The binder covers a patch of β-sheet and adjoining loops on levanase from Bacillota. The strands offer mostly hydrophobic and aromatic side chains, while the loops present acidic and polar groups and exposed backbone.

Target sequence, possibly one domain of the enzyme: MPKGVKMEKYRPKIHFSAEDYIINDPNGLVYYKGEYHLFHQYNINEQIYWGHAVSKDLVRWKRLPKAIAPDKIGQIWSGSAVVDEENQRMVAFFTYSEHETKRQSQGVAFSYDKGRTWEKYSGNPILTDSREDFRDPKVFRYEEKWVMILSGGDCVLLYESKDLIHWNQISSFKGNQESHTGV

Starting minibinder: HHDDDWDYRVITVTRTPDGRLRVDINHYSADGDRRNLVIEFFARNRDRNSPESIARALIDFIFGDDFEVLGIRRDDPDGDRVTAYLRRRRRR

Predicted structure:
Amino acid sequence: MPKGVKMEKYRPKIHFSAEDYIINDPNGLVYYKGEYHLFHQYNINEQIYWGHAVSKDLVRWKRLPKAIAPDKIGQIWSGSAVVDEENQRMVAFFTYSEHETKRQSQGVAFSYDKGRTWEKYSGNPILTDSREDFRDPKVFRYEEKWVMILSGGDCVLLYESKDLIHWNQISSFKGNQESHTGV
Amino acid sequence: HHDDDWDYRVITVTRTPDGRLRVDINHYSADGDRRNLVIEFFARNRDRNSPESIARALIDFIFGDDFEVLGIRRDDPDGDRVTAYLRRRRRR
């Protein structure tokens, strides 16, 4: 007797096909004011930036212009975006890879038009560190504050903020540390 | 005083196939409200940033304020999924 049971085991991948693009890590999916937003890195001619698409139904996608492009500080690596309901804006956090030094720092940009245009914060980078790996900011709202989880290579870094711009480190930790004497 | 009104929080940390950590935080208030938060992030160095160590750190620094930890359980033999159970007395 043949095994006739088929189970749907895959969800369709969401792809943005382009001849000159390399699609790397997705920068997350954000829902805001009736739209789903998808951001991800593109590498075009040695420039790395965030690409952007929107959908009302997660099936049909409209490509929008580049969301976050390289600037005088550096290339735009992975991060995350949040909805700041209090200020009626979208906020994107991303890692700079600095052009000359390749050092990593964190930047922020704002959109007041549902992600159609983005303004980088003039005080970028908002976070710097001497670590070789200092990247991949994940920001989320928790109670009355914002939390950022950031990779420091062999450790995880935790920051908190009330305004999405000024961040205070609250911890650094290594998972299998036998001693808990560090902060 | 006898008071059985408790809020509960269940925190599950899972390593995804692509090496990220997924954190599911489920909050159950004594009033019957339920809230859920899902976070995924990279925690490089799999050996040092295990689901259990991440769960303990997140409880200590973010999600466990005012909660007592009832237990942390490995959900599989390899430690790729852990579940932490927390409670606090109902806020008034």

All structures and outcomes here are computed predictions, untested by experiment. The binder has 92 residues, so every higher number belongs to the target. The starting design is the first running best.

## Trial 1: F61I and F63N

On the binder's helix, F61 rests against L158 and S171, and F63 against F140 and Y142. Do F61I and F63N give better affinity than the running best has?

Result: No, predicted affinity is poorer. No reliable binding pose emerges. Lost aromatic packing may be responsible, at either position or both.

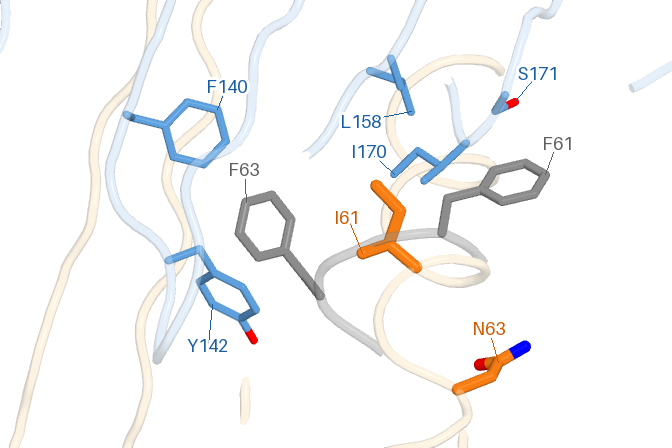
F61I and F63N overlaid on the earlier pose near F140, Y142, L158 and S171, with old side chains gray, new ones orange and target residues blue. In every panel, a dashed line is a polar contact in that particular model; a bond that most other predictions lack is treated as absent in the text.

## Trial 2: R48Y and A57L

Loop residue R48 lies near the like-charged K174 and makes backbone hydrogen bonds with G175 and N176. Helix residue A57 touches F173. Are R48Y and A57L likely to hurt the interaction?

Result: Yes, they are predicted to hurt it. The binder cannot be placed confidently. Leucine might crowd F173, or tyrosine might unsettle the loop.

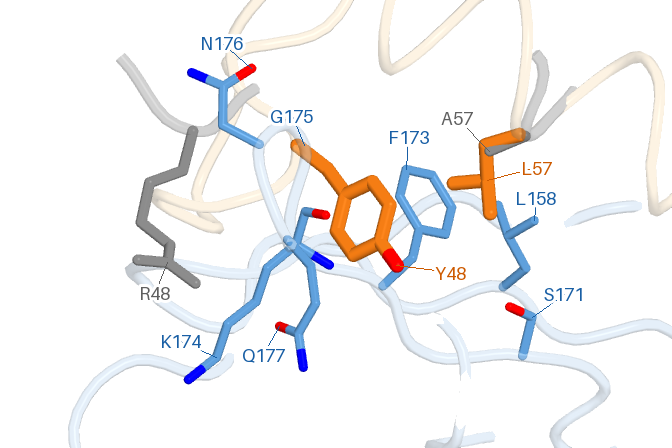
R48Y and A57L overlaid on the earlier pose near target F173, K174, G175 and N176.

## Trial 3: F61H

F61 lies against L158 and S171. Is the F61H variant a poorer binder than the running best?

Result: No, it is predicted to bind better, and F61H is kept. Histidine retains both contacts and hydrogen-bonds to S171. A polar ring probably suits this partly polar spot.

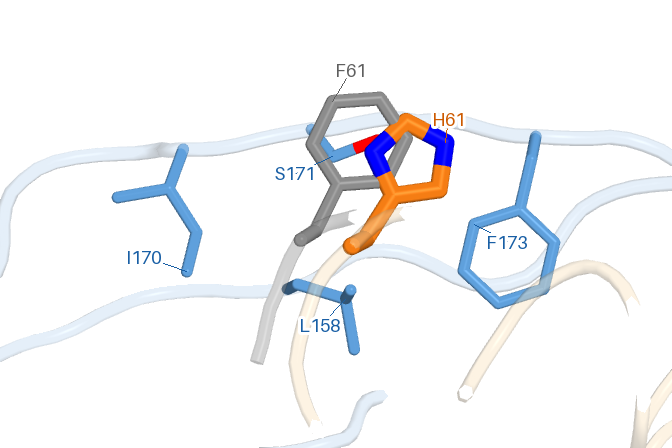
F61H beside target L158, S171 and F173.

## Trial 4: R48E and I62K

R48 now touches N176, while helix residue I62 sits against Y142 and L158. Which way does affinity move with R48E and I62K?

Result: Sharply downward, in the prediction. No dependable pose is found. Burying lysine's charge among hydrophobic residues is plausibly costly, though the charge reversal at 48 may contribute.

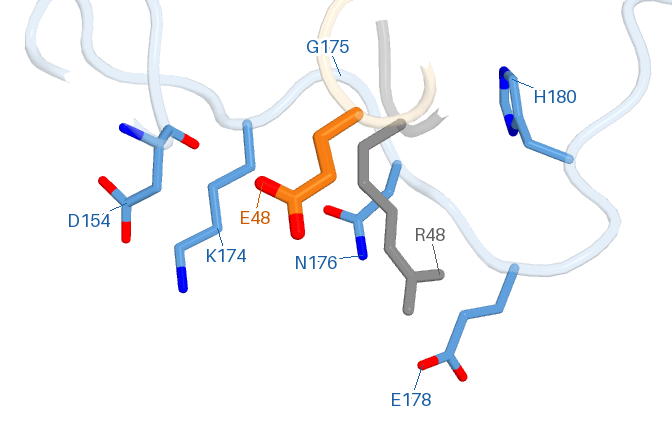
R48E near target K174, N176 and E178.

## Trial 5: L37D and F42R

L37, on the binder's third strand, contacts F140, and loop residue F42 grazes D136 and S151. Does binding survive L37D and F42R intact?

Result: No, predicted binding weakens greatly. The binder's placement becomes uncertain. Aspartate is probably a poor partner for F140's ring, but its effect cannot be separated from arginine's.

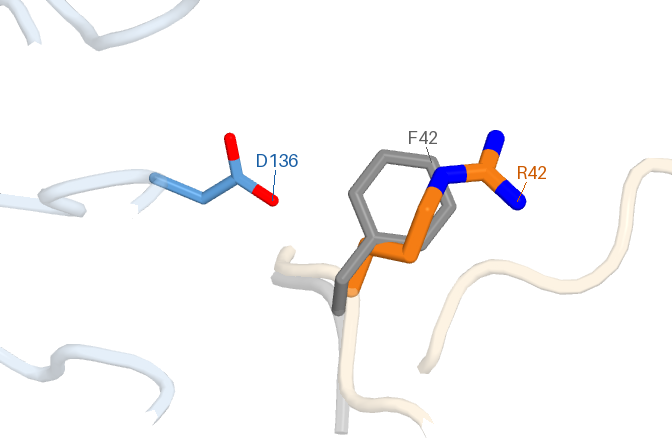
F42R overlaid on the earlier pose near target D136.

## Trial 6: S53G

Helix residue S53 rests on G175. Does S53G give better affinity than the running best has?

Result: Yes, predicted affinity is better, and S53G is carried forward. The binder shifts: G53 makes a backbone hydrogen bond with G175, and R44 forms a salt bridge with D136. Removing the side chain may let the backbones approach more closely.

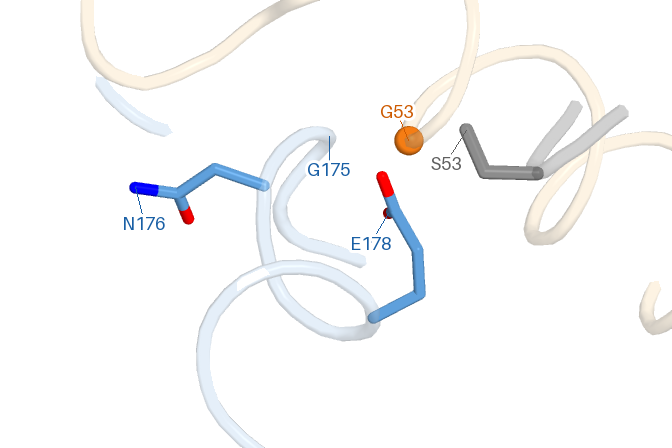
S53G beside target G175 and N176.

## Trial 7: R56D

Helix residue R56 has no consistent target contact. Is R56D likely to hurt the interaction?

Result: Yes, it is expected to hurt. D56 hydrogen-bonds to S179, but the binder moves and D65 loses a hydrogen bond to Y142. The rearrangement may cost more than the new bond returns.

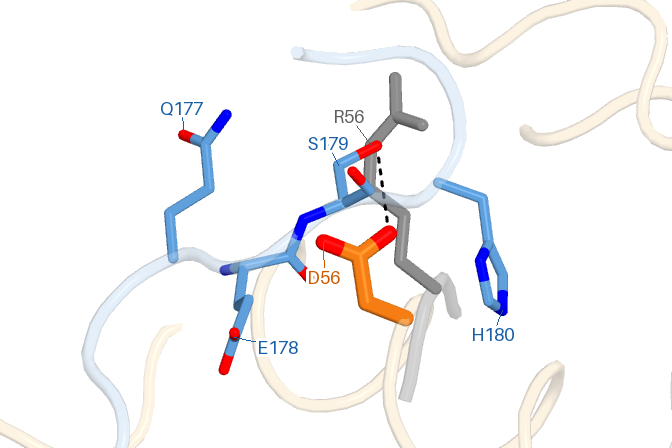
R56D near target Q177, E178 and S179.

## Trial 8: A43L and I62L

Loop residue A43 makes no lasting contact, while I62 touches Y142 and L158. Is the variant with A43L and I62L a poorer binder than the running best?

Result: No, it is modelled as a better binder, and both substitutions stay. In a shifted pose, L43 reaches C155 and V156. L62 meets F140, Y142 and V147, and its backbone hydrogen-bonds to Y142. Broader hydrophobic coverage probably helps, though neither leucine can be credited alone.

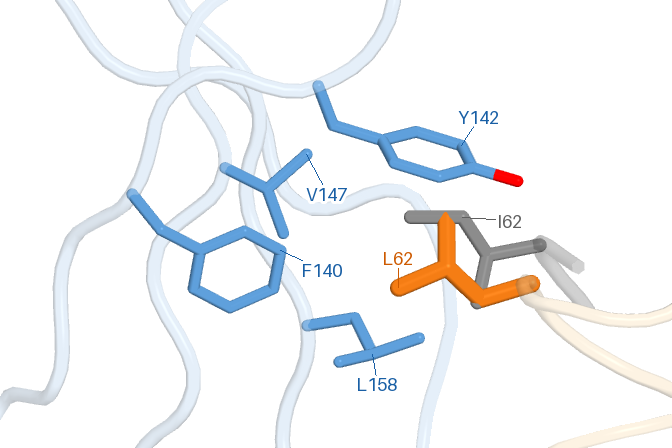
I62L among target F140, Y142, V147 and L158.

## Trial 9: R9F and S50T

R9, on the first strand, hydrogen-bonds to Y142, while loop residue S50 has no regular target partner. Which way does affinity move with R9F and S50T?

Result: Upward, as computed, and both are kept. Neither new residue holds a target contact, so their contacts do not explain the gain. It may be indirect, since a shift brings L37 onto K138, F41 onto I149 and R48 onto K174.

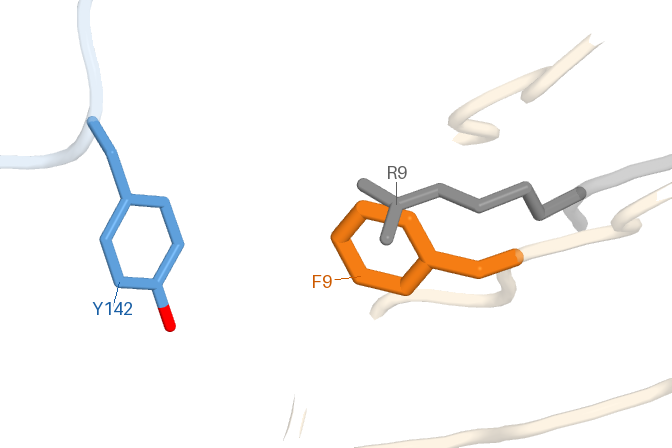
R9F near target Y142.

## Trial 10: A57G

A57 sits against F173. Does binding survive A57G intact?

Result: Yes, predicted binding is about the same, and the running best keeps alanine. Glycine only brushes F173, but new contacts, including H61 against S171, may compensate.

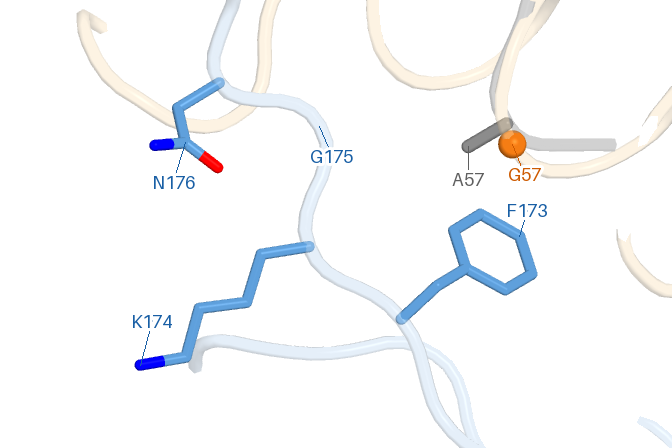
A57G beside target F173.

## Trial 11: R56N

R56 now leans on N176. Does R56N give better affinity than the running best has?

Result: No, predicted affinity is poorer. Asparagine only skims Q177, E178 and S179, and F41 leaves I149. With both shorter replacements faring worse, arginine's reach or charge may help maintain the pose.

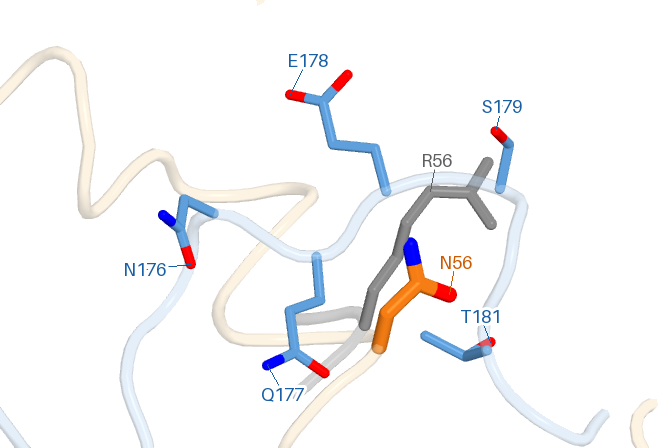
R56N near target N176, Q177, E178 and S179.

## Trial 12: N49T

Loop residue N49 hydrogen-bonds to the backbones of D154 and G175. Is N49T likely to hurt the interaction?

Result: Yes, it is predicted to hurt badly. Threonine bonds to K174's backbone instead, and neighboring D47 and R48 lose contacts. Asparagine appears to bridge two target loops in a way that the shorter, branched threonine cannot.

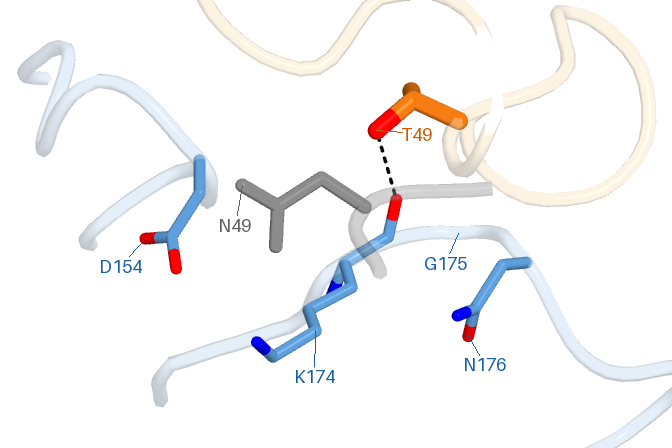
N49T near target D154, K174 and G175.

## Trial 13: R44K

Loop residue R44 forms a salt bridge with D133, shares a backbone hydrogen bond with G153 and lies against G153 and D154. Is the R44K variant a poorer binder than the running best?

Result: No, it is predicted to be roughly equivalent, and R44 stays. Lysine reproduces these contacts, suggesting that either long, positive side chain serves.

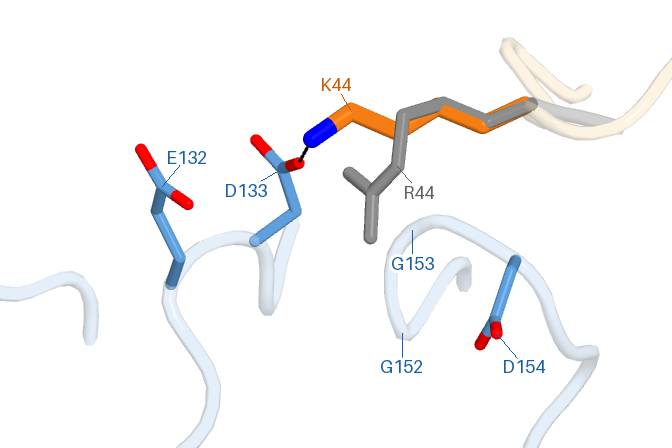
R44K beside target D133, G153 and D154.

## Trial 14: R44P and L62F

R44 engages D133, G153 and D154, while L62 now contacts F140 and L158. Which way does affinity move with R44P and L62F?

Result: Predicted affinity falls steeply. No trustworthy pose remains. Proline lacks both a positive charge and a backbone NH, and phenylalanine may overfill leucine's site. Either could explain the loss.

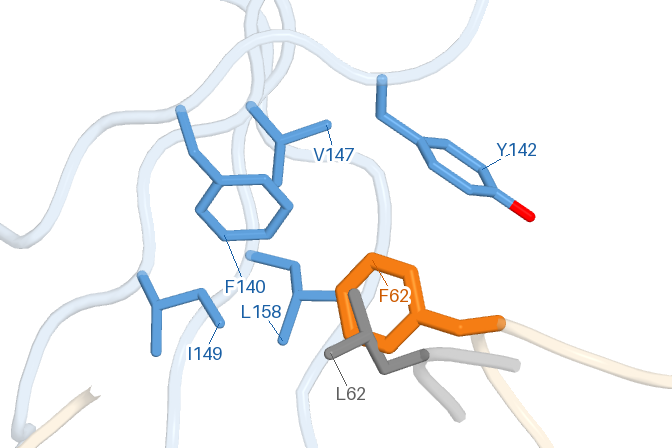
L62F among target F140, Y142, V147 and L158.

## Trial 15: F9R and R44K

F9 has no stable target contact, and R44 pairs with D133 beside G153 and D154. Does binding survive F9R and R44K intact?

Result: Yes, modelled binding is about equal, and the running best is unchanged. R9 regains its hydrogen bond to Y142, and K44 preserves the salt bridge. Since R44K alone changes little, position 9 seems tolerant, hinting that S50T matters in trial 9.

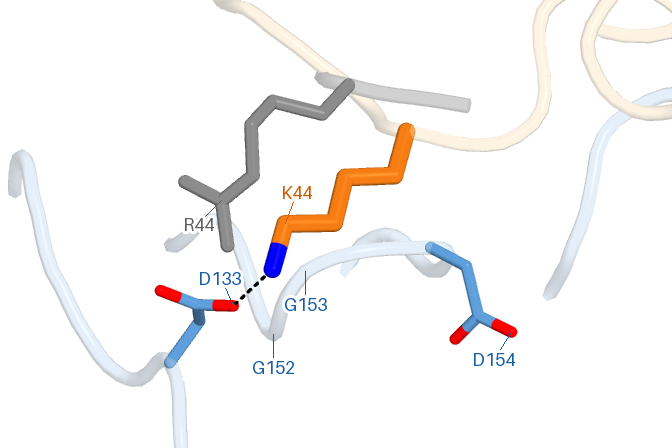
R44K near target D133, G152, G153 and D154.

## What the target wants

The overall best comes from trial 9 and carries R9F, A43L, S50T, S53G, F61H and I62L. It is predicted to bind far better than the start, with a confidently modelled interface.

Final sequence: HHDDDWDYFVITVTRTPDGRLRVDINHYSADGDRRNLVIEFFLRNRDRNTPEGIARALIDHLFGDDFEVLGIRRDDPDGDRVTAYLRRRRRR

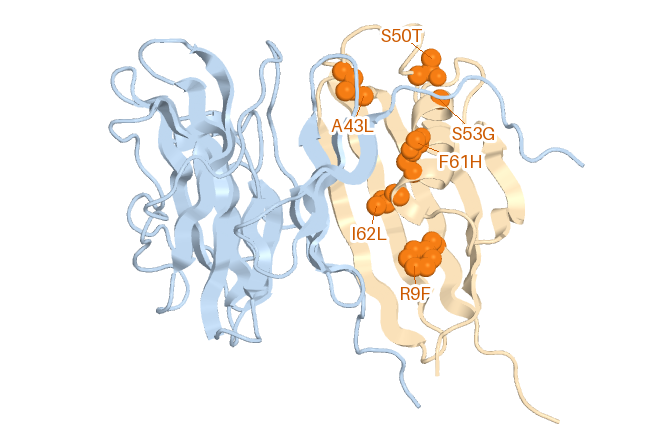
The final complex, with the target pale blue, the binder pale orange and side chains that differ from the start as orange spheres.

Over the target's sheet, the predictions favor hydrophobic binder residues: L37 and L62 on F140, I39 and F41 on I149, and L43 on V156. At 61 they favor histidine, whose ring can both pack and hydrogen-bond to S171.

Along the target's loops, they favor asparagine at 49 to bridge D154 and G175, glycine at 53 for close backbone contact, arginine at 56 against N176, and arginine or lysine at 44 facing D133. Alanine or glycine serves at 57, beside F173.

They disfavor threonine at 49 and short polar residues at 56. Charges at 37 or 62, proline at 44 and extra bulk at 57 or 62 also look risky, although that evidence comes only from paired substitutions.